# A nanobody against a phosphogluconate dehydrogenase-like domain

A glutamate projects from a helix of the target, flanked by glycine and alanines that leave the nearby surface low and open. The protein is the phosphogluconate dehydrogenase NAD-binding putative C-terminal domain-containing protein of Agaricomycetes, and the binder was a nanobody (VHH). All structures and binding outcomes described here were predicted by computer, and none was measured.

Target sequence: MSYAGLSKGITGLFITIILAAHANSPATSEALLQELNDSQPELLARIIRTVPAMIPKAYRWVGEMEEIAGFVGGGEGEIYQGMAKVFGRVEASVATGNDDVERLQEFVEAAKRRKGI

Starting nanobody: EVQLQASGGGLVQPGGSLRLSCAASGIISKIHRMSWYRQAPGKQREVVATILSIGETGYQDSVEGRFTISRDMAKNTVYLQMNSLKPEDTAVYFCNARGRDEDRTEYWGQGTQVTVSS

Co-folded model of the target and the binder:
Amino acid sequence: MSYAGLSKGITGLFITIILAAHANSPATSEALLQELNDSQPELLARIIRTVPAMIPKAYRWVGEMEEIAGFVGGGEGEIYQGMAKVFGRVEASVATGNDDVERLQEFVEAAKRRKGI
Amino acid sequence: EVQLQASGGGLVQPGGSLRLSCAASGIISKIHRMSWYRQAPGKQREVVATILSIGETGYQDSVEGRFTISRDMAKNTVYLQMNSLKPEDTAVYFCNARGRDEDRTEYWGQGTQVTVSS
């Protein structure tokens, strides 16, 4: 229970910040990528591996985050209620074909190019 | 078993608004996601908007900003508010529900016609 909350919560933070940076501006998105590549190359590598793998699984992770929210409880459980919404956003994007999933995939492809993969 | 009843279609001029309703009955606790689809003549059925049981929503790019999906939990009814309607929104609109667990059964309502024309 608690390890899944950490592992999937980390993926949820990646999704959140990638989509927020894109919504702000292309320059913000590029700055995020550059900073991760310069300062947090291990996190960038984790983004490359975990974000694409998550997309087809997001629909299952909505319920898992709700369960973890109940396990954590109280005000801190709201972190995982927010994570349920994050994975719900990804599920809704898969269902409707809207741009959110495409934005995540584009970020990952740009990250791969920075690393020469 | 889940039954879905869609209503609210009609004829409207460009720029107008309509509100579609989808009332759910039966074993509704199984529903994870409700969606509106549409199908224009000769076209494939496409998803327009979706709402999850947790309240998260999603929209097809062509309707985002113009359409709003919402839910009245007391009435077990999902709505599609359609504003700034365009001729390309002309279609039969269908309500869909999908279960949350290993069942993942889909349920469909009958369609309701929306026509946007001068």

Residues are numbered sequentially along each chain, without an antibody numbering scheme. Every mutation was made in the binder, on the current lead (the best design up to that point).

In the starting model, binder H32 and R33 of CDR1 met that glutamate, target E91. CDR2 lay across the helical surface and reached target N98 in the adjoining loop, while framework residues V47 and D61 of the binder sat against target T96 and N98/D99, respectively.

## R33->Y

The interaction made by the R33->Y variant was predicted to lose much of the current lead's strength. In CDR1, the arginine had formed a salt bridge with target E91. Tyrosine can donate a hydrogen bond but has no positive charge, and the variant had no reliable docked position.

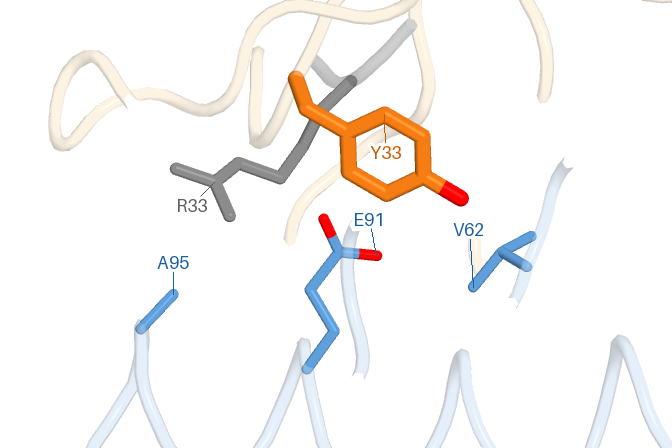
R33->Y near target V62, E91 and A95, with the old side chain gray, the new one orange and target residues blue. Each close-up shows one of several predicted models, with close polar atoms joined by dashes; some don't hold up in repeat predictions, and the text doesn't count them.

## R33->L

Versus the current lead, R33->L was predicted to bind far worse. Leucine offers the carboxylate of target E91 neither charge nor a hydrogen bond, and again the complex could not be placed with confidence. Since aromatic and aliphatic replacements fared alike, the missing salt bridge was the likely cause.

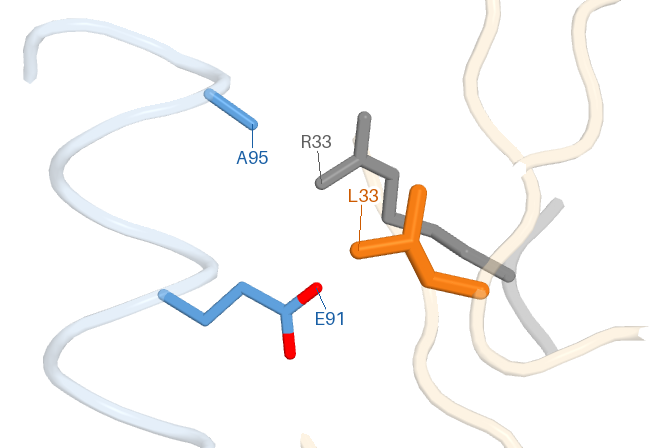
R33->L beside target E91 and A95.

## R33->V/Y59->L

With R33->V/Y59->L, predicted binding suffered heavily, and no dependable arrangement emerged. Besides removing the salt bridge, this variant replaced binder Y59 in CDR2, which had a backbone hydrogen bond to target N98. Losing the arginine could have accounted for the whole result, so little could be learned about the leucine.

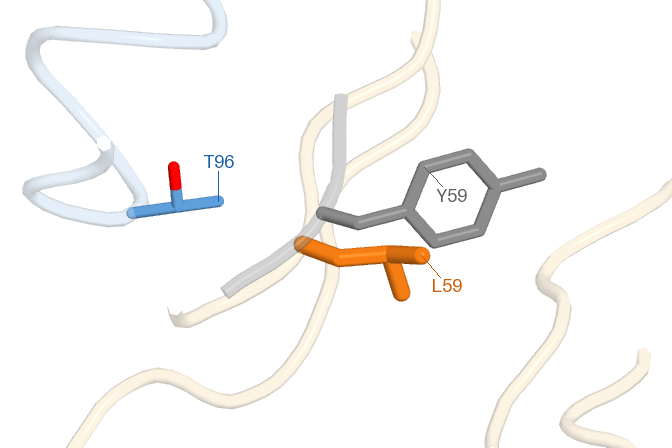
Y59->L beside target T96.

## E56->Y

E56->Y greatly weakened the modelled interaction with the target and left the docking uncertain. This CDR2 glutamate had rested against target G88 and R89. Although it formed no salt bridge, its negative charge may have suited the nearby arginine better than a bulky neutral ring did.

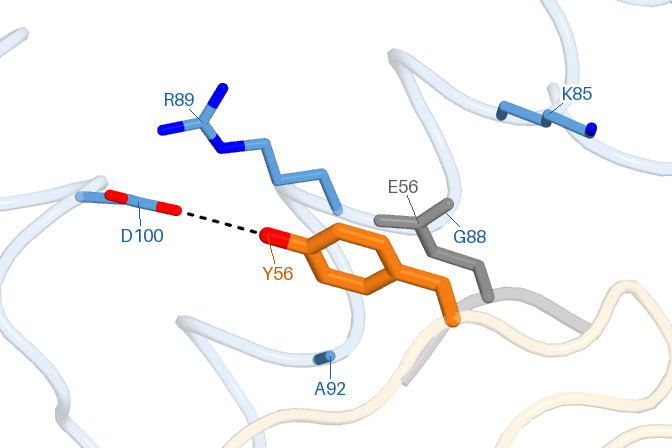
E56->Y among target K85, G88, R89, A92 and D100.

## L52->I/Y59->I

Placed in the current lead, L52->I/Y59->I appeared favorable to predicted binding. In CDR2, binder L52 had packed against target G88 and E91, whereas isoleucine met E91 and A92. Binder I59 lost the backbone hydrogen bond and only grazed target T96 and N98, while binder T50 gained contact with target A95.

CDR2 may have settled more comfortably on the helix, but the credit could not be divided between the mutations. Both were carried forward.

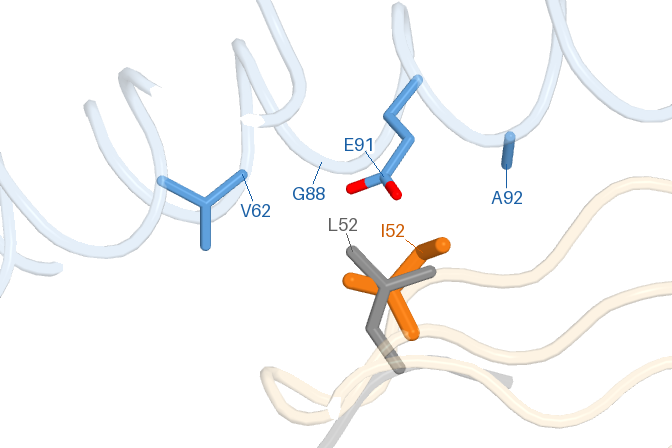
L52->I with target V62, G88, E91 and A92.

## I54->F

Against the target, the I54->F variant was predicted to perform far worse than the current lead. The CDR2 isoleucine had nestled among target V62, E66, A84 and K85. Phenylalanine kept the hydrophobic character but gave no convincing complex, suggesting that its ring was too large for this niche.

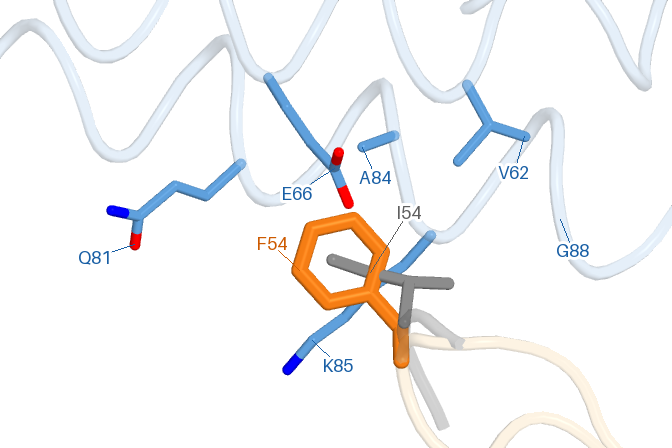
I54->F among target V62, E66, Q81, A84, K85 and G88.

## E56->Q/G58->L

The modelled interaction of the E56->Q/G58->L variant lost a great deal of strength, and its geometry was unresolved. In the current lead, binder E56 lay against target K85, G88 and R89, while binder G58, also in CDR2, brushed target A92, T96 and N98. One mutation removed a charge beside basic residues and the other added bulk close to the target. Either could have been responsible.

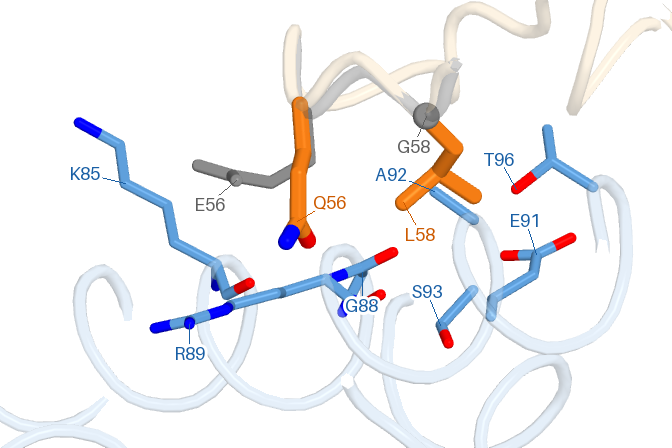
E56->Q/G58->L overlaid on the earlier design's pose, with target K85, G88, R89, E91, A92, S93 and T96.

## G58->D

Compared with the current lead, G58->D was expected to bind far worse, with no trustworthy placement on the target. The glycine's light contacts with target A92, T96 and N98 had evidently understated its importance. Glycine permits close approach and unusual backbone angles, and aspartate could have compromised either.

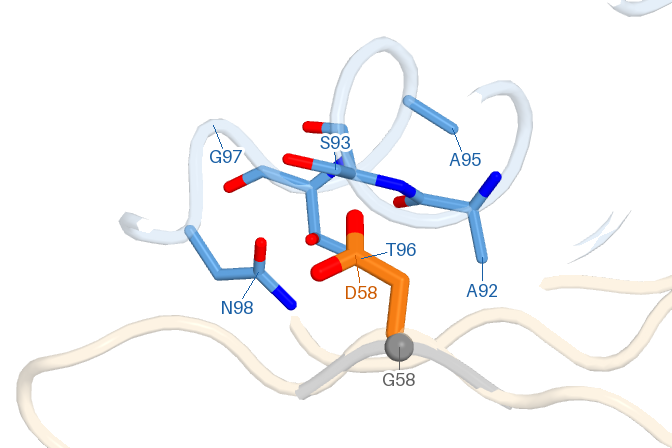
G58->D overlaid on the earlier design's pose, with target A92, S93, A95, T96, G97 and N98.

## R100->N

As for R100->N, predicted binding was essentially unaffected. This CDR3 arginine had only skimmed target G63, and asparagine made no persistent contact, so there was apparently little to lose. The current lead kept its arginine.

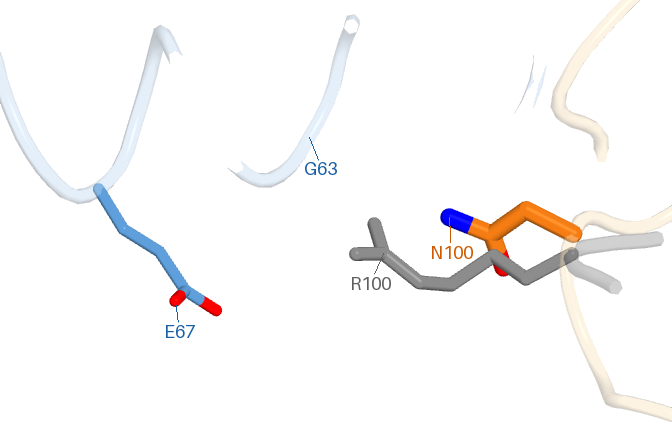
R100->N near target G63 and E67.

## T50->N

T50->N weakened the computed interaction with the target. The CDR2 threonine had packed against target A92, A95 and T96. Asparagine retained A92 and T96 and added a hydrogen bond to the A92 backbone, while the contact with A95 passed to binder R33. The new bond perhaps failed to repay the cost of stripping water from an amide on this largely nonpolar patch.

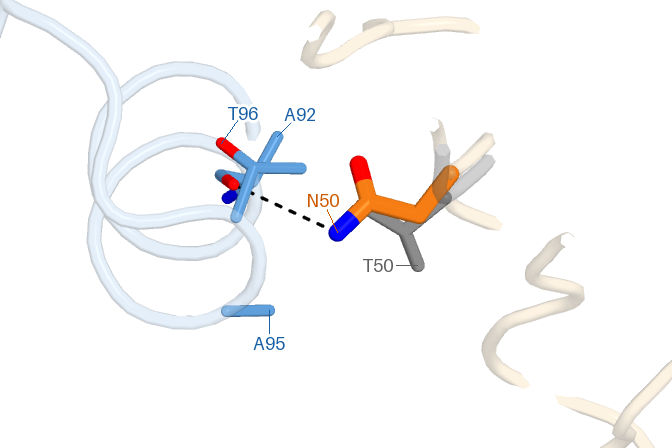
T50->N against target A92, A95 and T96.

## G58->S

When introduced into the current lead, G58->S appeared highly unfavorable to predicted binding. The glycine's light touch on target A92, T96 and N98 gave way to an ill-defined complex. Because even small, neutral serine was poorly tolerated, charge alone could not explain the aspartate result. A lack of room or a backbone requirement for glycine would fit every substitution tried here.

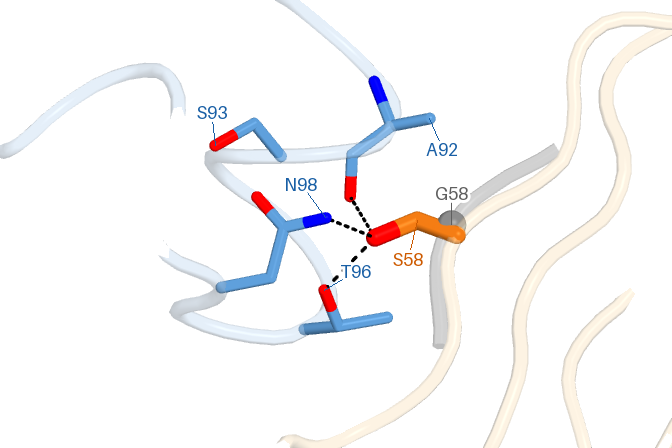
G58->S beside target A92, S93, T96 and N98.

## R104->Q

The R104->Q variant was predicted to perform better against the target than the current lead. This CDR3 arginine had made no lasting contact, whereas glutamine packed against target Y59. Amides can lie against aromatic rings, and the shorter, neutral side chain may have settled there more readily. The mutation was retained.

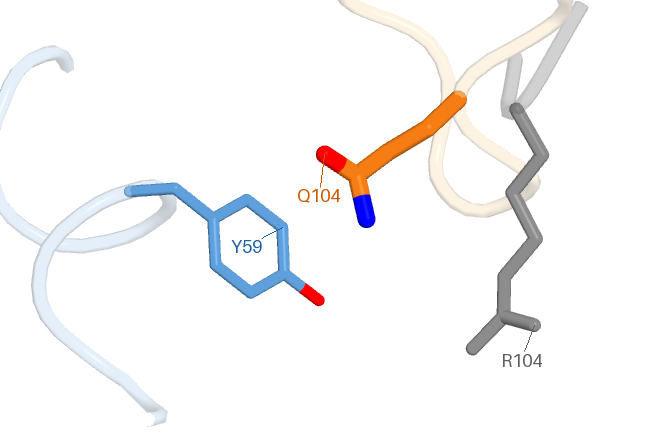
R104->Q beside target Y59.

## T50->V

The interaction made by the T50->V variant gained predicted strength over the current lead. Valine has nearly the shape of threonine, with a methyl in place of the hydroxyl, and it touched the same target residues, A92, A95 and T96. Together with the asparagine result, this suggested that the methyl-rich patch preferred a nonpolar partner. Valine was carried forward.

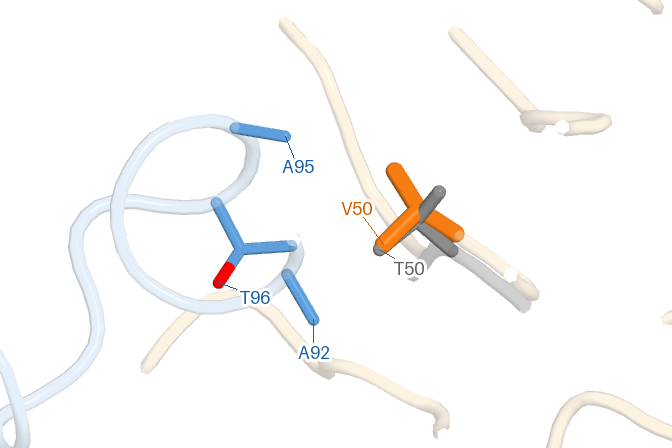
T50->V against target A92, A95 and T96.

## H32->I

Versus the current lead, H32->I was predicted to bind much more weakly, and its position on the target was uncertain. The CDR1 histidine had packed against target V62 and E91 while hydrogen-bonding to E91. An isoleucine side chain can pack but cannot hydrogen-bond, so the glutamate probably needed this polar partner as well as binder R33.

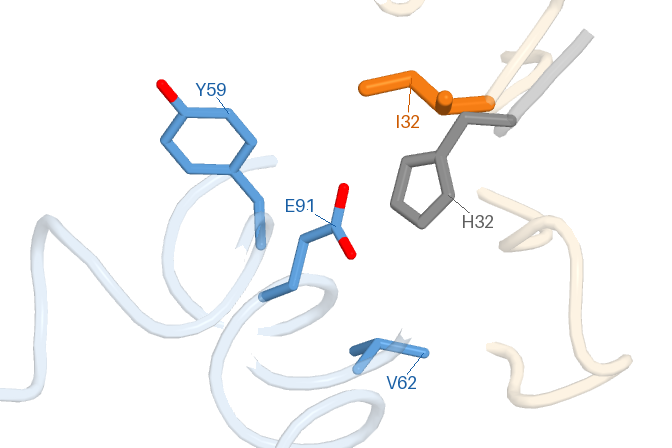
H32->I near target Y59, V62 and E91.

## I52->D

With I52->D, computed binding suffered severely, and no credible docking was found. The isoleucine had packed against target E91. Aspartate removed that nonpolar surface and would have put a negative charge beside the glutamate, probably repelling it.

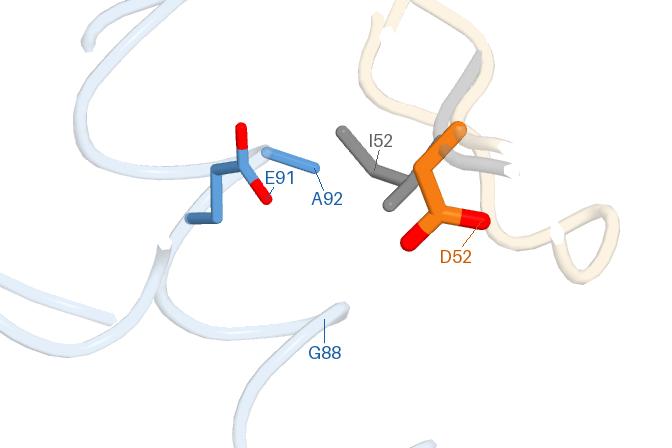
I52->D overlaid on the earlier design's pose, with target G88, E91 and A92.

## E56->Y in a later background

Made again in the current lead, E56->Y sharply weakened the predicted interaction. This time the contacts could be read: glutamate had met target K85, G88 and R89, while tyrosine kept G88 and R89, lost K85 and reached A92. Every variant that neutralized binder position 56 had now fared poorly, consistent with a preference for an acidic residue beside the target's lysine and arginine.

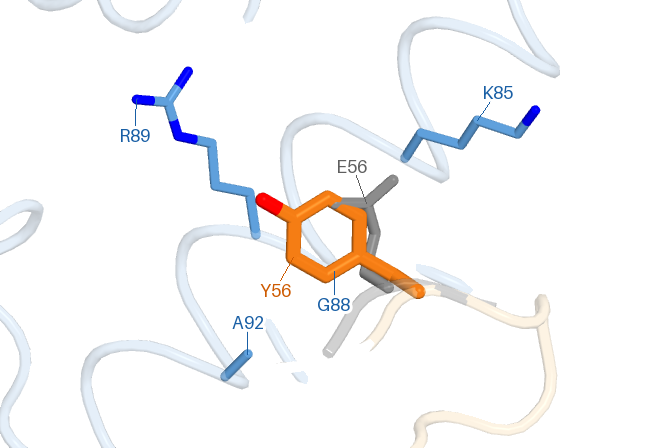
E56->Y with target K85, G88, R89 and A92.

## I52->V/Q104->R

In the current lead, I52->V/Q104->R seemed unfavorable to predicted binding. Binder V52 kept the isoleucine's contact with target E91 and added A92, but the restored arginine lost the glutamine's contact with target Y59. Glutamine had already outperformed arginine as a single mutation, so the reversal could explain the decline. The effect of valine remained unknown.

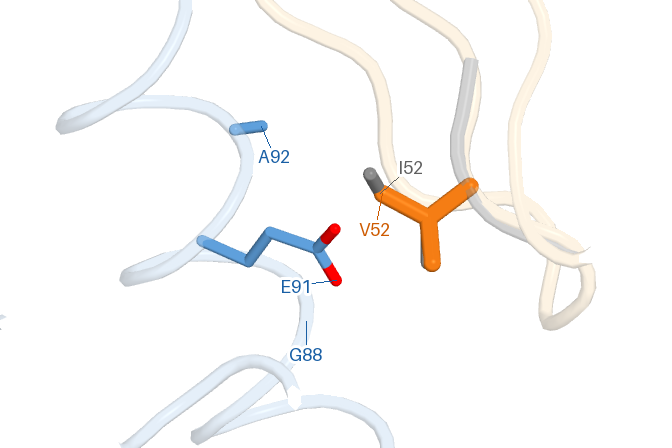
I52->V with target G88, E91 and A92.

## I54->V

Against the target, the I54->V variant was expected to outperform the current lead, and it was adopted. Valine met target V62, E66, A84 and K85 just as isoleucine had, so the contacts alone did not explain the gain. Given the phenylalanine result, a tight niche that was more comfortable with one carbon fewer was a reasonable inference.

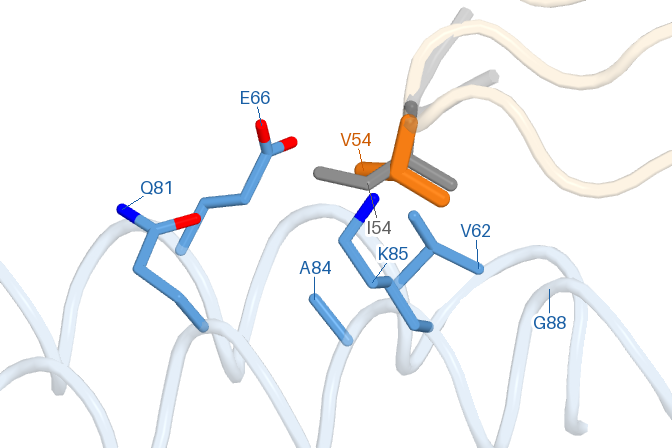
I54->V among target V62, E66, Q81, A84, K85 and G88.

## R33->M/I52->L

The R33->M/I52->L variant lost much of the current lead's predicted strength. Methionine only grazed target E91, where arginine had formed the salt bridge. Binder L52 kept the isoleucine's contacts with target G88 and E91 but not A92, and binder V54 lost target A84. A new salt bridge between binder R100 and target E66 did not compensate.

The mutations were not separated, but the earlier results at position 33 made the missing arginine the likelier cause.

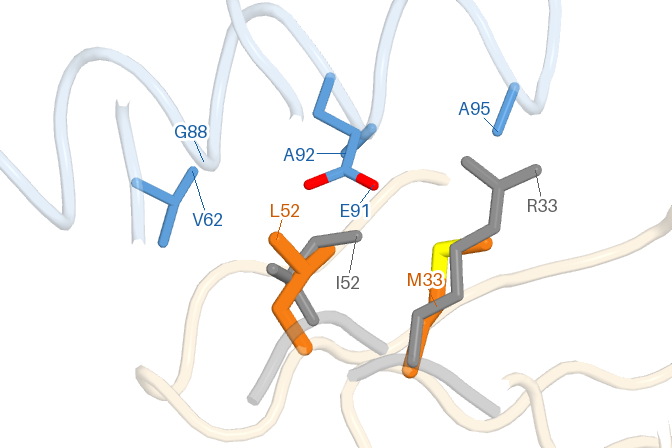
R33->M/I52->L with target V62, G88, E91, A92 and A95.

## The resulting design

The best design overall carried T50->V/L52->I/I54->V/Y59->I/R104->Q. It was predicted to bind far better than the starting nanobody, and its interface was modelled with confidence.

Final nanobody: EVQLQASGGGLVQPGGSLRLSCAASGIISKIHRMSWYRQAPGKQREVVAVIISVGETGIQDSVEGRFTISRDMAKNTVYLQMNSLKPEDTAVYFCNARGRDEDQTEYWGQGTQVTVSS

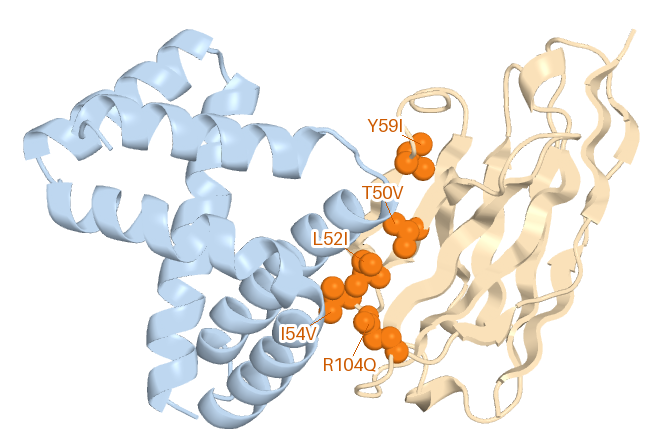
The whole final complex, with the target pale blue, the binder pale orange and side chains that differ from the start as orange spheres.

## What the target wants from a binder

The predictions favored an interface built around target E91, with binder R33 supplying a salt bridge and binder H32 a hydrogen bond. Around this polar anchor they favored compact, branched, nonpolar side chains in CDR2: V50 on target A92 and T96, I52 along target G88, E91 and A92, and V54 among target V62, E66, A84 and K85. The binder's I52 and I59 were supported only as a pair.

Elsewhere on the binder, the models preferred glutamate at 56 beside target K85 and R89, glycine at 58, and glutamine at 104 against target Y59. They argued against uncharged residues at 33, loss of the hydrogen bond at 32, an amide at 50, an acid at 52, aromatic bulk at 54 or 56, and even a small side chain at 58.